# Shaping a minibinder for a decapod mannose-binding protein

Our target was a mannose-binding protein from Decapoda: MTNSVVGAYIRRSVGITSTFIRVLIMVDAQREGSQYHFAWKHDGNREYTWNGANGYCSGLGSGWKGVSIETSGESGFINEIVGDAGLPWVWTGGQRKGRDFSWPSGKPFKGLNWSHTGLTGKRQPDNREPGGENCLAILNNFYKDGVKWHDVGCSHQKSIICEKS

We started from this 68-residue minibinder: NEKEKEEQREEYLKEIALILKMIAEIISEIGEKIKNGTASLRQIIKAAKEVQHLTEMAQSFISAIEAL

Folding the sequences together gives this model.
Amino acid sequence: MTNSVVGAYIRRSVGITSTFIRVLIMVDAQREGSQYHFAWKHDGNREYTWNGANGYCSGLGSGWKGVSIETSGESGFINEIVGDAGLPWVWTGGQRKGRDFSWPSGKPFKGLNWSHTGLTGKRQPDNREPGGENCLAILNNFYKDGVKWHDVGCSHQKSIICEKS
Amino acid sequence: NEKEKEEQREEYLKEIALILKMIAEIISEIGEKIKNGTASLRQIIKAAKEVQHLTEMAQSFISAIEAL
Repeated sequence: MTNSVVGAYIRRSVGITSTFIRVLIMVDAQREGSQYHFAWKHDGNREYTWNGANGYCSGLGSGWKGVSIETSGESGFINEIVGDAGLPWVWTGGQRKGRDFSWPSGKPFKGLNWSHTGLTGKRQPDNREPGGENCLAILNNFYKDGVKWHDVGCSHQKSIICEKS
Repeated sequence: NEKEKEEQREEYLKEIALILKMIAEIISEIGEKIKNGTASLRQIIKAAKEVQHLTEMAQSFISAIEAL
């Protein structure tokens, strides 16, 4: 009976089973009602421009977006993930809109983890590169400043953390 | 004007110099770890990605100079 039910489920739901399995293996962590996906665990360590990386997140399914980091607790959680992965950096969903950064969640942006030193000892964001630094990345001690937020050029290639709330 | 362009060129060259210094520091640090047998594959890959990123940054400043 059990084998028969499983076999019928698999045959009938080839498309549904594939989607269901993808959803199950796409969620790498959960915290306070949010689900997270760490792209580097699933895509052969591909890297993307900011737009490409956020497009990757949207392609995961409805409600998936580049991560929005809205609280100090979430920032600490994300910093541990980046540090433990040993990656040099990851993209977030954060993007400069006019003078201010915003999150794809639409919730208020708070500069919870900007670096205070950067390369030149200047607080981030510093809009350093020509053409502007309009995209928010987490850099892993890149400027010897710990796991910190930096504004960077959007064309640089990085992995991403995706979130679904 | 030409004065503003020359000031901008000088600023971009200073940024390139800082980037090259960072690249040299990264290469020196990972090189010492390799020599001492303490470098992990993850550390080598991370250093390589950091150098690539810095090279791309330098290229953007070079392109900006060429456009002046």

The site was mostly loops, around the target's strand residue Trp89. It offered the binder's two helices nonpolar surfaces, including Leu119, Pro130 and Phe142, and charges, including Glu47, Arg128 and Glu129.

All structures and binding effects here were computed, not measured, and may be mistaken. Each round modified the best design so far, called the reference, and was compared with it.

## 1. Lys49→Asn

In the binder's second helix, Lys49 formed a salt bridge with target Glu47 and lay against Pro88 and Trp89. Replacing it with asparagine ranked worse, so lysine stayed. The variant could not be placed reliably on the target, but a short, neutral side chain presumably could not replace the charge pair.

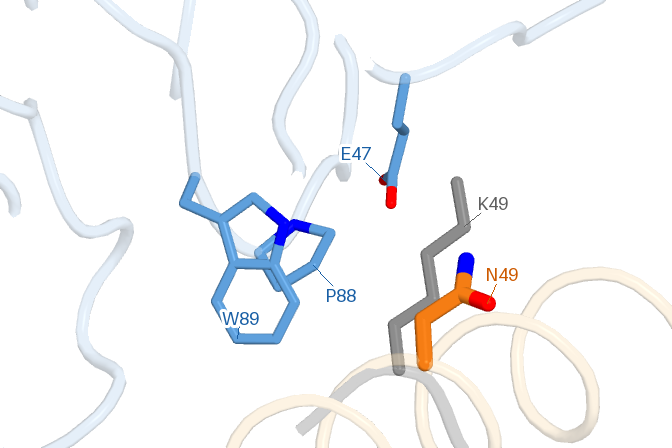
Lys49→Asn near target Glu47, Pro88 and Trp89, with the old side chain gray, the new one orange and target residues blue. Throughout, dashed lines are the polar contacts of just the one model drawn; a bond that most other predictions lack is treated as absent in the text.

## 2. Gln52→Lys and His53→Tyr

Binder Gln52 had no consistent partner, while His53 touched target Trp89, Phe142 and His156 and hydrogen-bonded to Lys158. Together, the substitutions were predicted to boost binding, and both entered the reference.

Lys52 gained a hydrogen bond to target Gln157. Tyr53 gave up the Lys158 bond but kept the aromatic neighbors, which its larger ring may have covered better. Either change could have contributed.

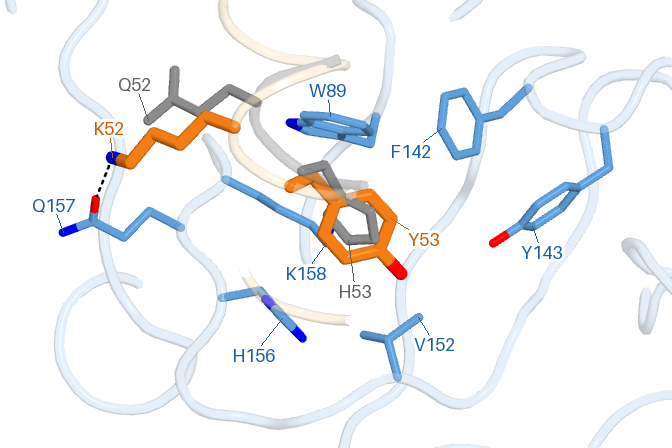
Gln52→Lys and His53→Tyr near target Trp89, Phe142, His156 and Gln157.

## 3. Lys52→Asn

Next, the lysine that reached target Gln157 became asparagine. Predicted affinity was lower, and Lys52 was kept. Asn52 found no lasting contact, like the glutamine before it, suggesting that this position needed lysine's reach or charge.

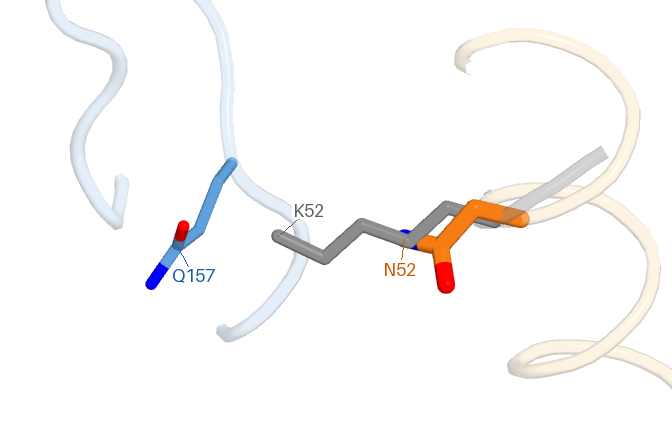
Lys52→Asn beside target Gln157.

## 4. Met22→Leu and Tyr53→Phe

Met22, in the binder's first helix, rested against target Leu119, Phe142 and Tyr143, and Tyr53 against Trp89, Phe142 and His156. This pair of substitutions was expected to hurt and was dropped.

Phe53 held the same partners as tyrosine, but Leu22 retained only Tyr143. That pointed toward position 22, where branched leucine perhaps could not follow the surface as flexible methionine did.

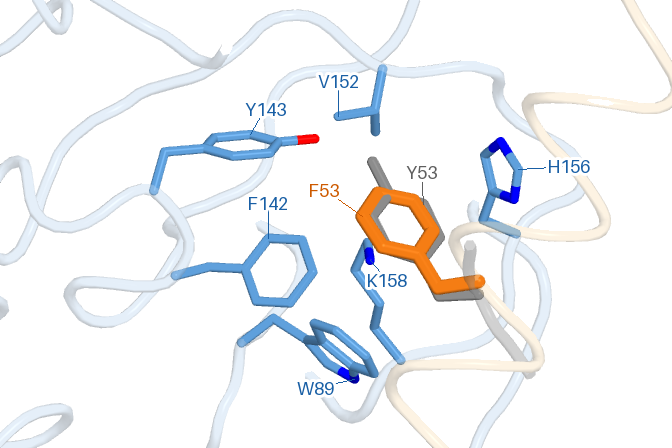
Tyr53→Phe among target Trp89, Phe142, Tyr143 and His156.

## 5. Met22→Ser and Tyr53→Phe

Here serine replaced the methionine spanning target Leu119, Phe142 and Tyr143, while the tyrosine beside target Trp89 again became phenylalanine. The variant ranked worse, leaving the reference unchanged.

Phe53 preserved the ring contacts, but Ser22 only grazed Leu119. Binder Leu18 now met that residue too, apparently without making up for the missing nonpolar bulk.

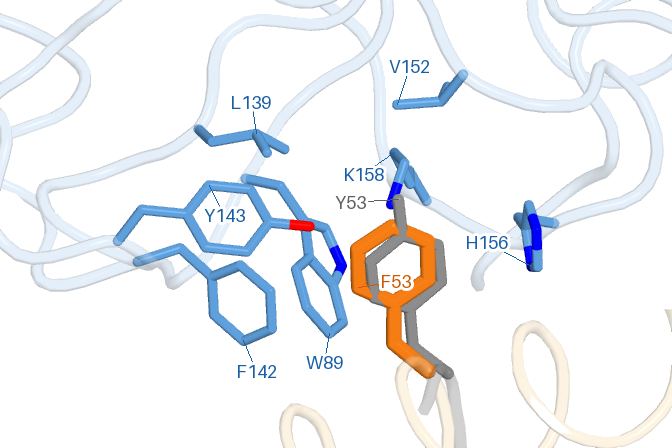
Tyr53→Phe with target Trp89, Leu139, Phe142 and His156.

## 6. Glu15→Asp

Glu15, in the binder's first helix, leaned on target Arg128 and formed a salt bridge with it. Shortening it by one carbon was predicted to be beneficial, and Asp15 was carried forward.

The salt bridge survived. In addition, binder Leu18 now touched target Leu119 and Thr120, and binder Ile19 reached Leu119. The shorter acid plausibly let the helix settle closer to this loop.

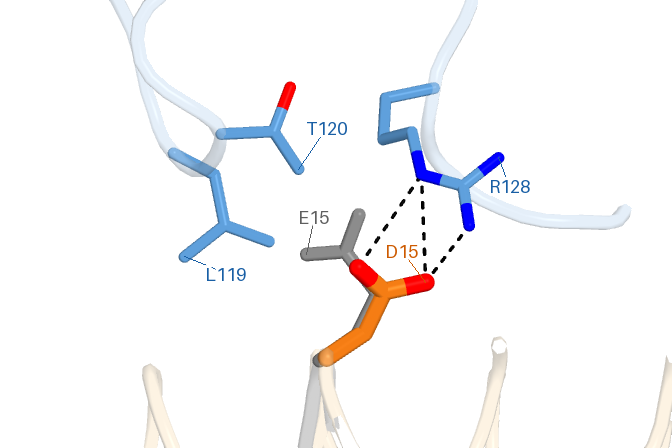
Glu15→Asp near target Leu119, Thr120 and Arg128.

## 7. Ser60→Lys and Phe61→Asp

Late in the binder's second helix, Ser60 hydrogen-bonded to target Glu129, and Phe61 covered Leu119, Arg128, Glu129 and Pro130. With both made charged, predicted affinity was far lower, and neither change was kept.

Yet the charges found partners: Lys60 paired with target Glu129 and hydrogen-bonded to Ser155, while Asp61 paired with Arg128. Surface salt bridges compete with water, and these probably could not repay the loss of a broad aromatic contact. Hydrogen bonds to target His156 and Gln157 also disappeared.

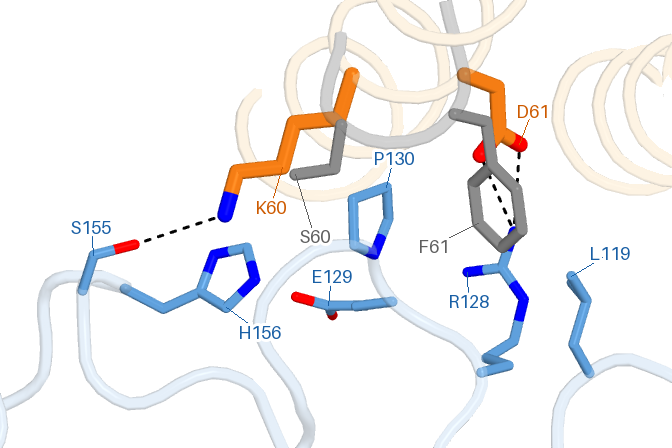
Ser60→Lys and Phe61→Asp near target Leu119, Arg128, Glu129, Pro130 and Ser155.

## 8. Leu18→Phe and Glu50→Arg

Binder Leu18 contacted target Leu119 and Thr120; on the other helix, Glu50 lay along target Trp89 and Phe142. The double substitution ranked far worse and was set aside.

Phe18 kept only Leu119. Arg50 touched Phe142 and hydrogen-bonded to its backbone, but left Trp89. Both larger side chains may have fitted poorly, though this round could not separate their effects.

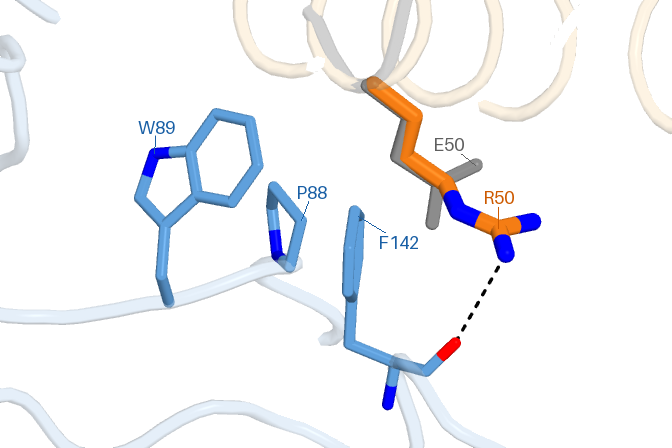
Glu50→Arg beside target Pro88, Trp89 and Phe142.

## 9. Lys46→Asn and Ser60→Ala

Along the binder's second helix, Lys46 touched target Pro88, while Ser60 sat against Glu129 and hydrogen-bonded to it. These substitutions were expected to help, and the variant became the reference.

Asn46 kept Pro88 and added a hydrogen bond to the backbone of target Gly86. Ala60 stayed against Glu129 without its bond. The gain might have reflected the new backbone contact, alanine's preference for helices, or both.

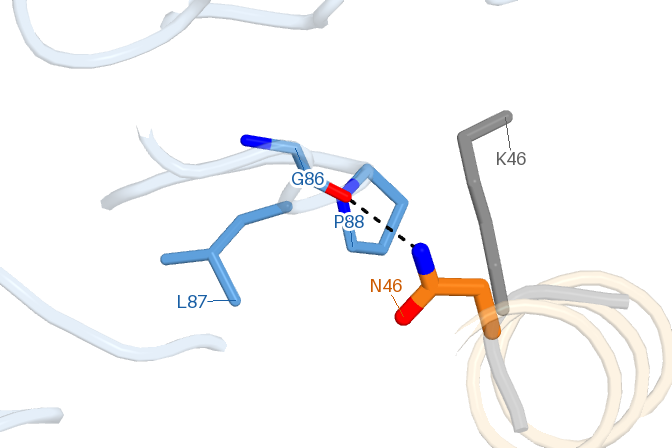
Lys46→Asn near target Gly86, Leu87 and Pro88.

## 10. Ile19→Pro and Glu29→Ile

In the binder's first helix, Ile19 met target Leu119, and Glu29 only brushed Lys144. Changing both was predicted to diminish binding sharply, so the reference stood.

No dependable bound arrangement emerged, leaving no contacts to interpret. Proline was the likelier cause, since it lacks the backbone hydrogen that a helix needs, but its effect was not isolated.

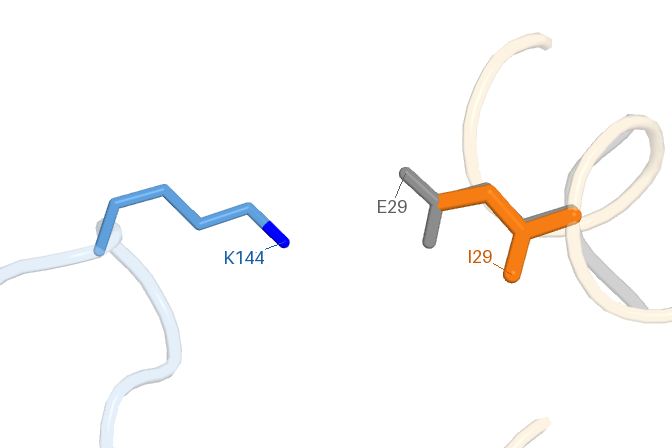
Glu29→Ile near target Lys144, with the variant laid onto the earlier design's pose.

## 11. Lys49→His and Tyr53→Leu

Binder Lys49 paired with target Glu47 and touched Trp89, while Tyr53 nestled among Trp89, Phe142 and His156. This combination was predicted to be strongly deleterious and went no further.

Both new residues kept those neighbors, although His49 made a hydrogen bond in place of the salt bridge, and binder Met57 lost target Glu129. Giving up a charge pair and an aromatic face probably mattered, even with the same partners nearby.

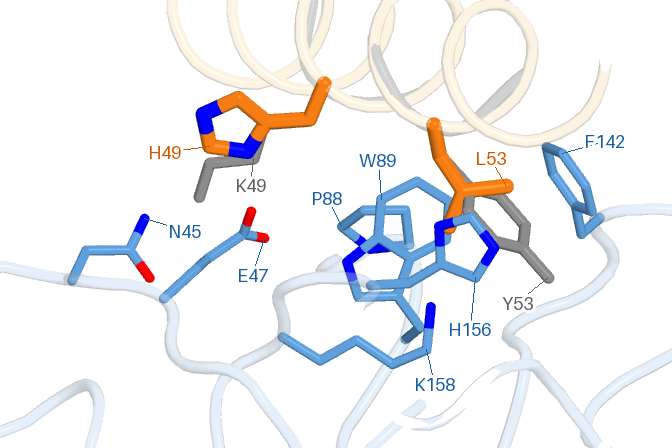
Lys49→His and Tyr53→Leu near target Glu47, Trp89, Phe142 and His156.

## 12. Tyr53→Val

This time the binder's tyrosine, in contact with target Trp89, Phe142 and His156, changed alone. Valine ranked worse and was not adopted.

Val53 no longer reached Phe142, and binder Lys49 lost Trp89, although binder Glu29 gained a salt bridge to target Lys144. Valine seemed too small for the site, and it also suits helices poorly.

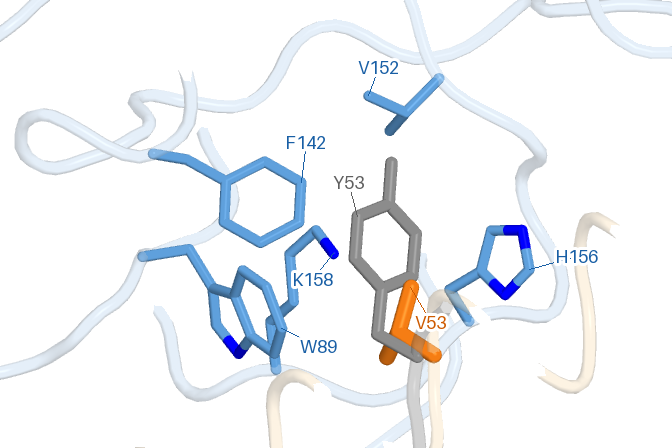
Tyr53→Val among target Trp89, Phe142, Val152 and His156.

## 13. Tyr53→His and Met57→Glu

Tyr53, facing the target's aromatic cluster, returned to histidine, while binder Met57, which rested on target Glu129, became glutamate. Predicted affinity fell, and the reference held.

His53 hydrogen-bonded to target Lys158 but missed Phe142. Glu57 formed a salt bridge with target Arg128, while binder Asp15 lost its own. The new acid also sat near target Glu129 and Glu133, so repulsion may have compounded the cost of a smaller ring.

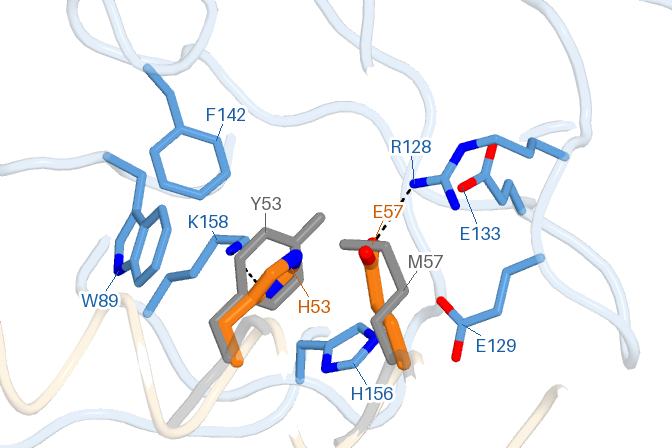
Tyr53→His and Met57→Glu near target Trp89, Arg128, Glu129, Glu133 and Lys158.

## 14. Tyr53→Phe

Now the only change was to remove the hydroxyl from the binder ring touching target Trp89, Phe142 and His156. This was predicted to be neutral, and tyrosine remained.

Phe53 kept those partners and added target Val152, while binder Met57 slipped off Glu129. The ring therefore seemed more important than its hydroxyl. Although the reference had since changed, this also supported Met22 replacement as the cause in rounds 4 and 5.

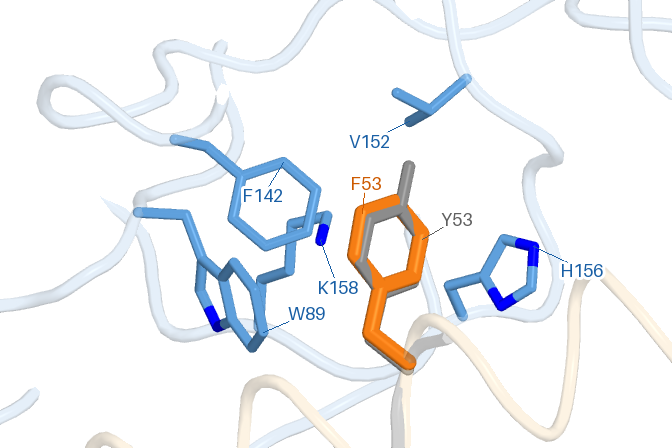
Tyr53→Phe beside target Trp89, Phe142, Val152 and His156.

## 15. Leu54→Phe

Leu54, in the binder's second helix, pressed against target Phe142. Phenylalanine here ranked far worse, so leucine was retained.

Phe54 reached both Phe142 and Tyr143, but binder Met22 lost Phe142 and binder Phe61 lost target Leu119. The bigger ring probably gained its contact by crowding out well-placed neighbors.

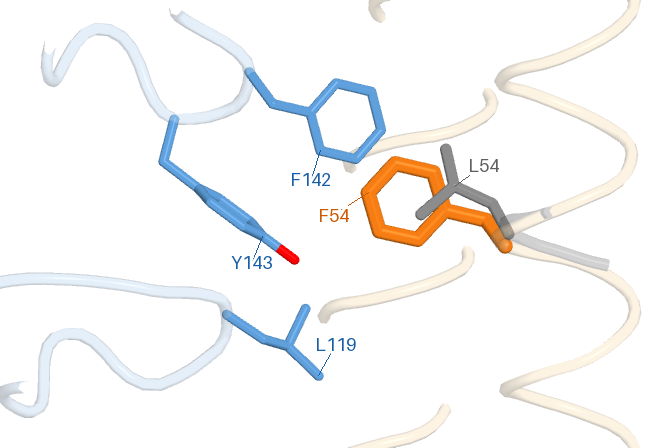
Leu54→Phe near target Leu119, Phe142 and Tyr143.

## 16. Leu18→Phe and Arg42→Glu

Binder Leu18 lay against target Leu119 and Thr120, whereas Arg42 merely skimmed Asn45, Gly86 and Leu87. The two substitutions were predicted to diminish binding and were left out.

Phe18 again lost Thr120, and Glu42 made only glancing contact with target Ala85 and Gly86. As in round 8, phenylalanine may have fitted less well than leucine, though the charge reversal could also have contributed.

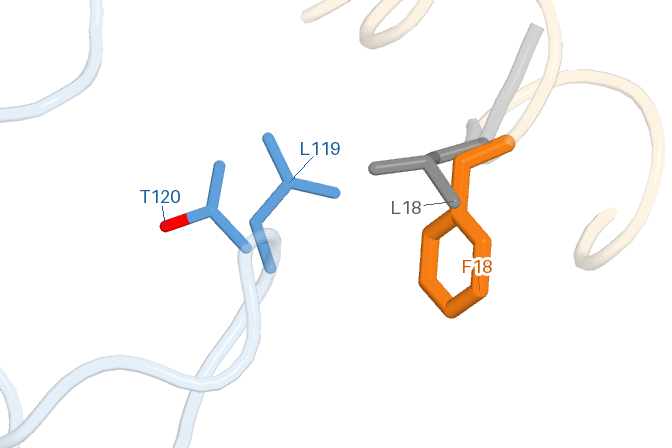
Leu18→Phe beside target Leu119 and Thr120.

## What the predictions favored

The best design came from round 9 and ranked far better than the start. It carried Glu15→Asp, Lys46→Asn, Gln52→Lys, His53→Tyr and Ser60→Ala, and its interface was modelled with confidence.

Its sequence was: NEKEKEEQREEYLKDIALILKMIAEIISEIGEKIKNGTASLRQIINAAKEVKYLTEMAQAFISAIEAL

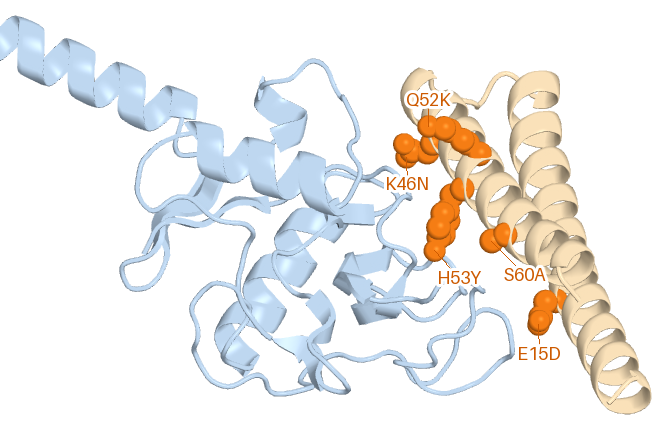
The whole complex, with the target pale blue, the binder pale orange and side chains that differ from the start as orange spheres.

So what did this target want? The predictions favored a large aromatic residue, tyrosine or phenylalanine, at binder position 53, against target Trp89, Phe142 and His156. Beside target Phe142, they preferred a modest leucine at 54. Paired substitutions also suggested keeping flexible Met22 and Glu50 there, Leu18 against target Leu119 and Thr120, and Phe61 across the Arg128 to Pro130 loop.

Among polar contacts, reach appeared to matter. The favored binder offered a short acid at 15 for target Arg128, and lysines at 49 and 52 for target Glu47 and Gln157. Asparagine at 46 and alanine at 60 were favored as a pair.

The predictions argued against extra bulk at binder position 54 and a small side chain at 53. Less directly, they discouraged proline within the first helix, an acid at 57 near the target's glutamates, and trading broad nonpolar contact for new salt bridges.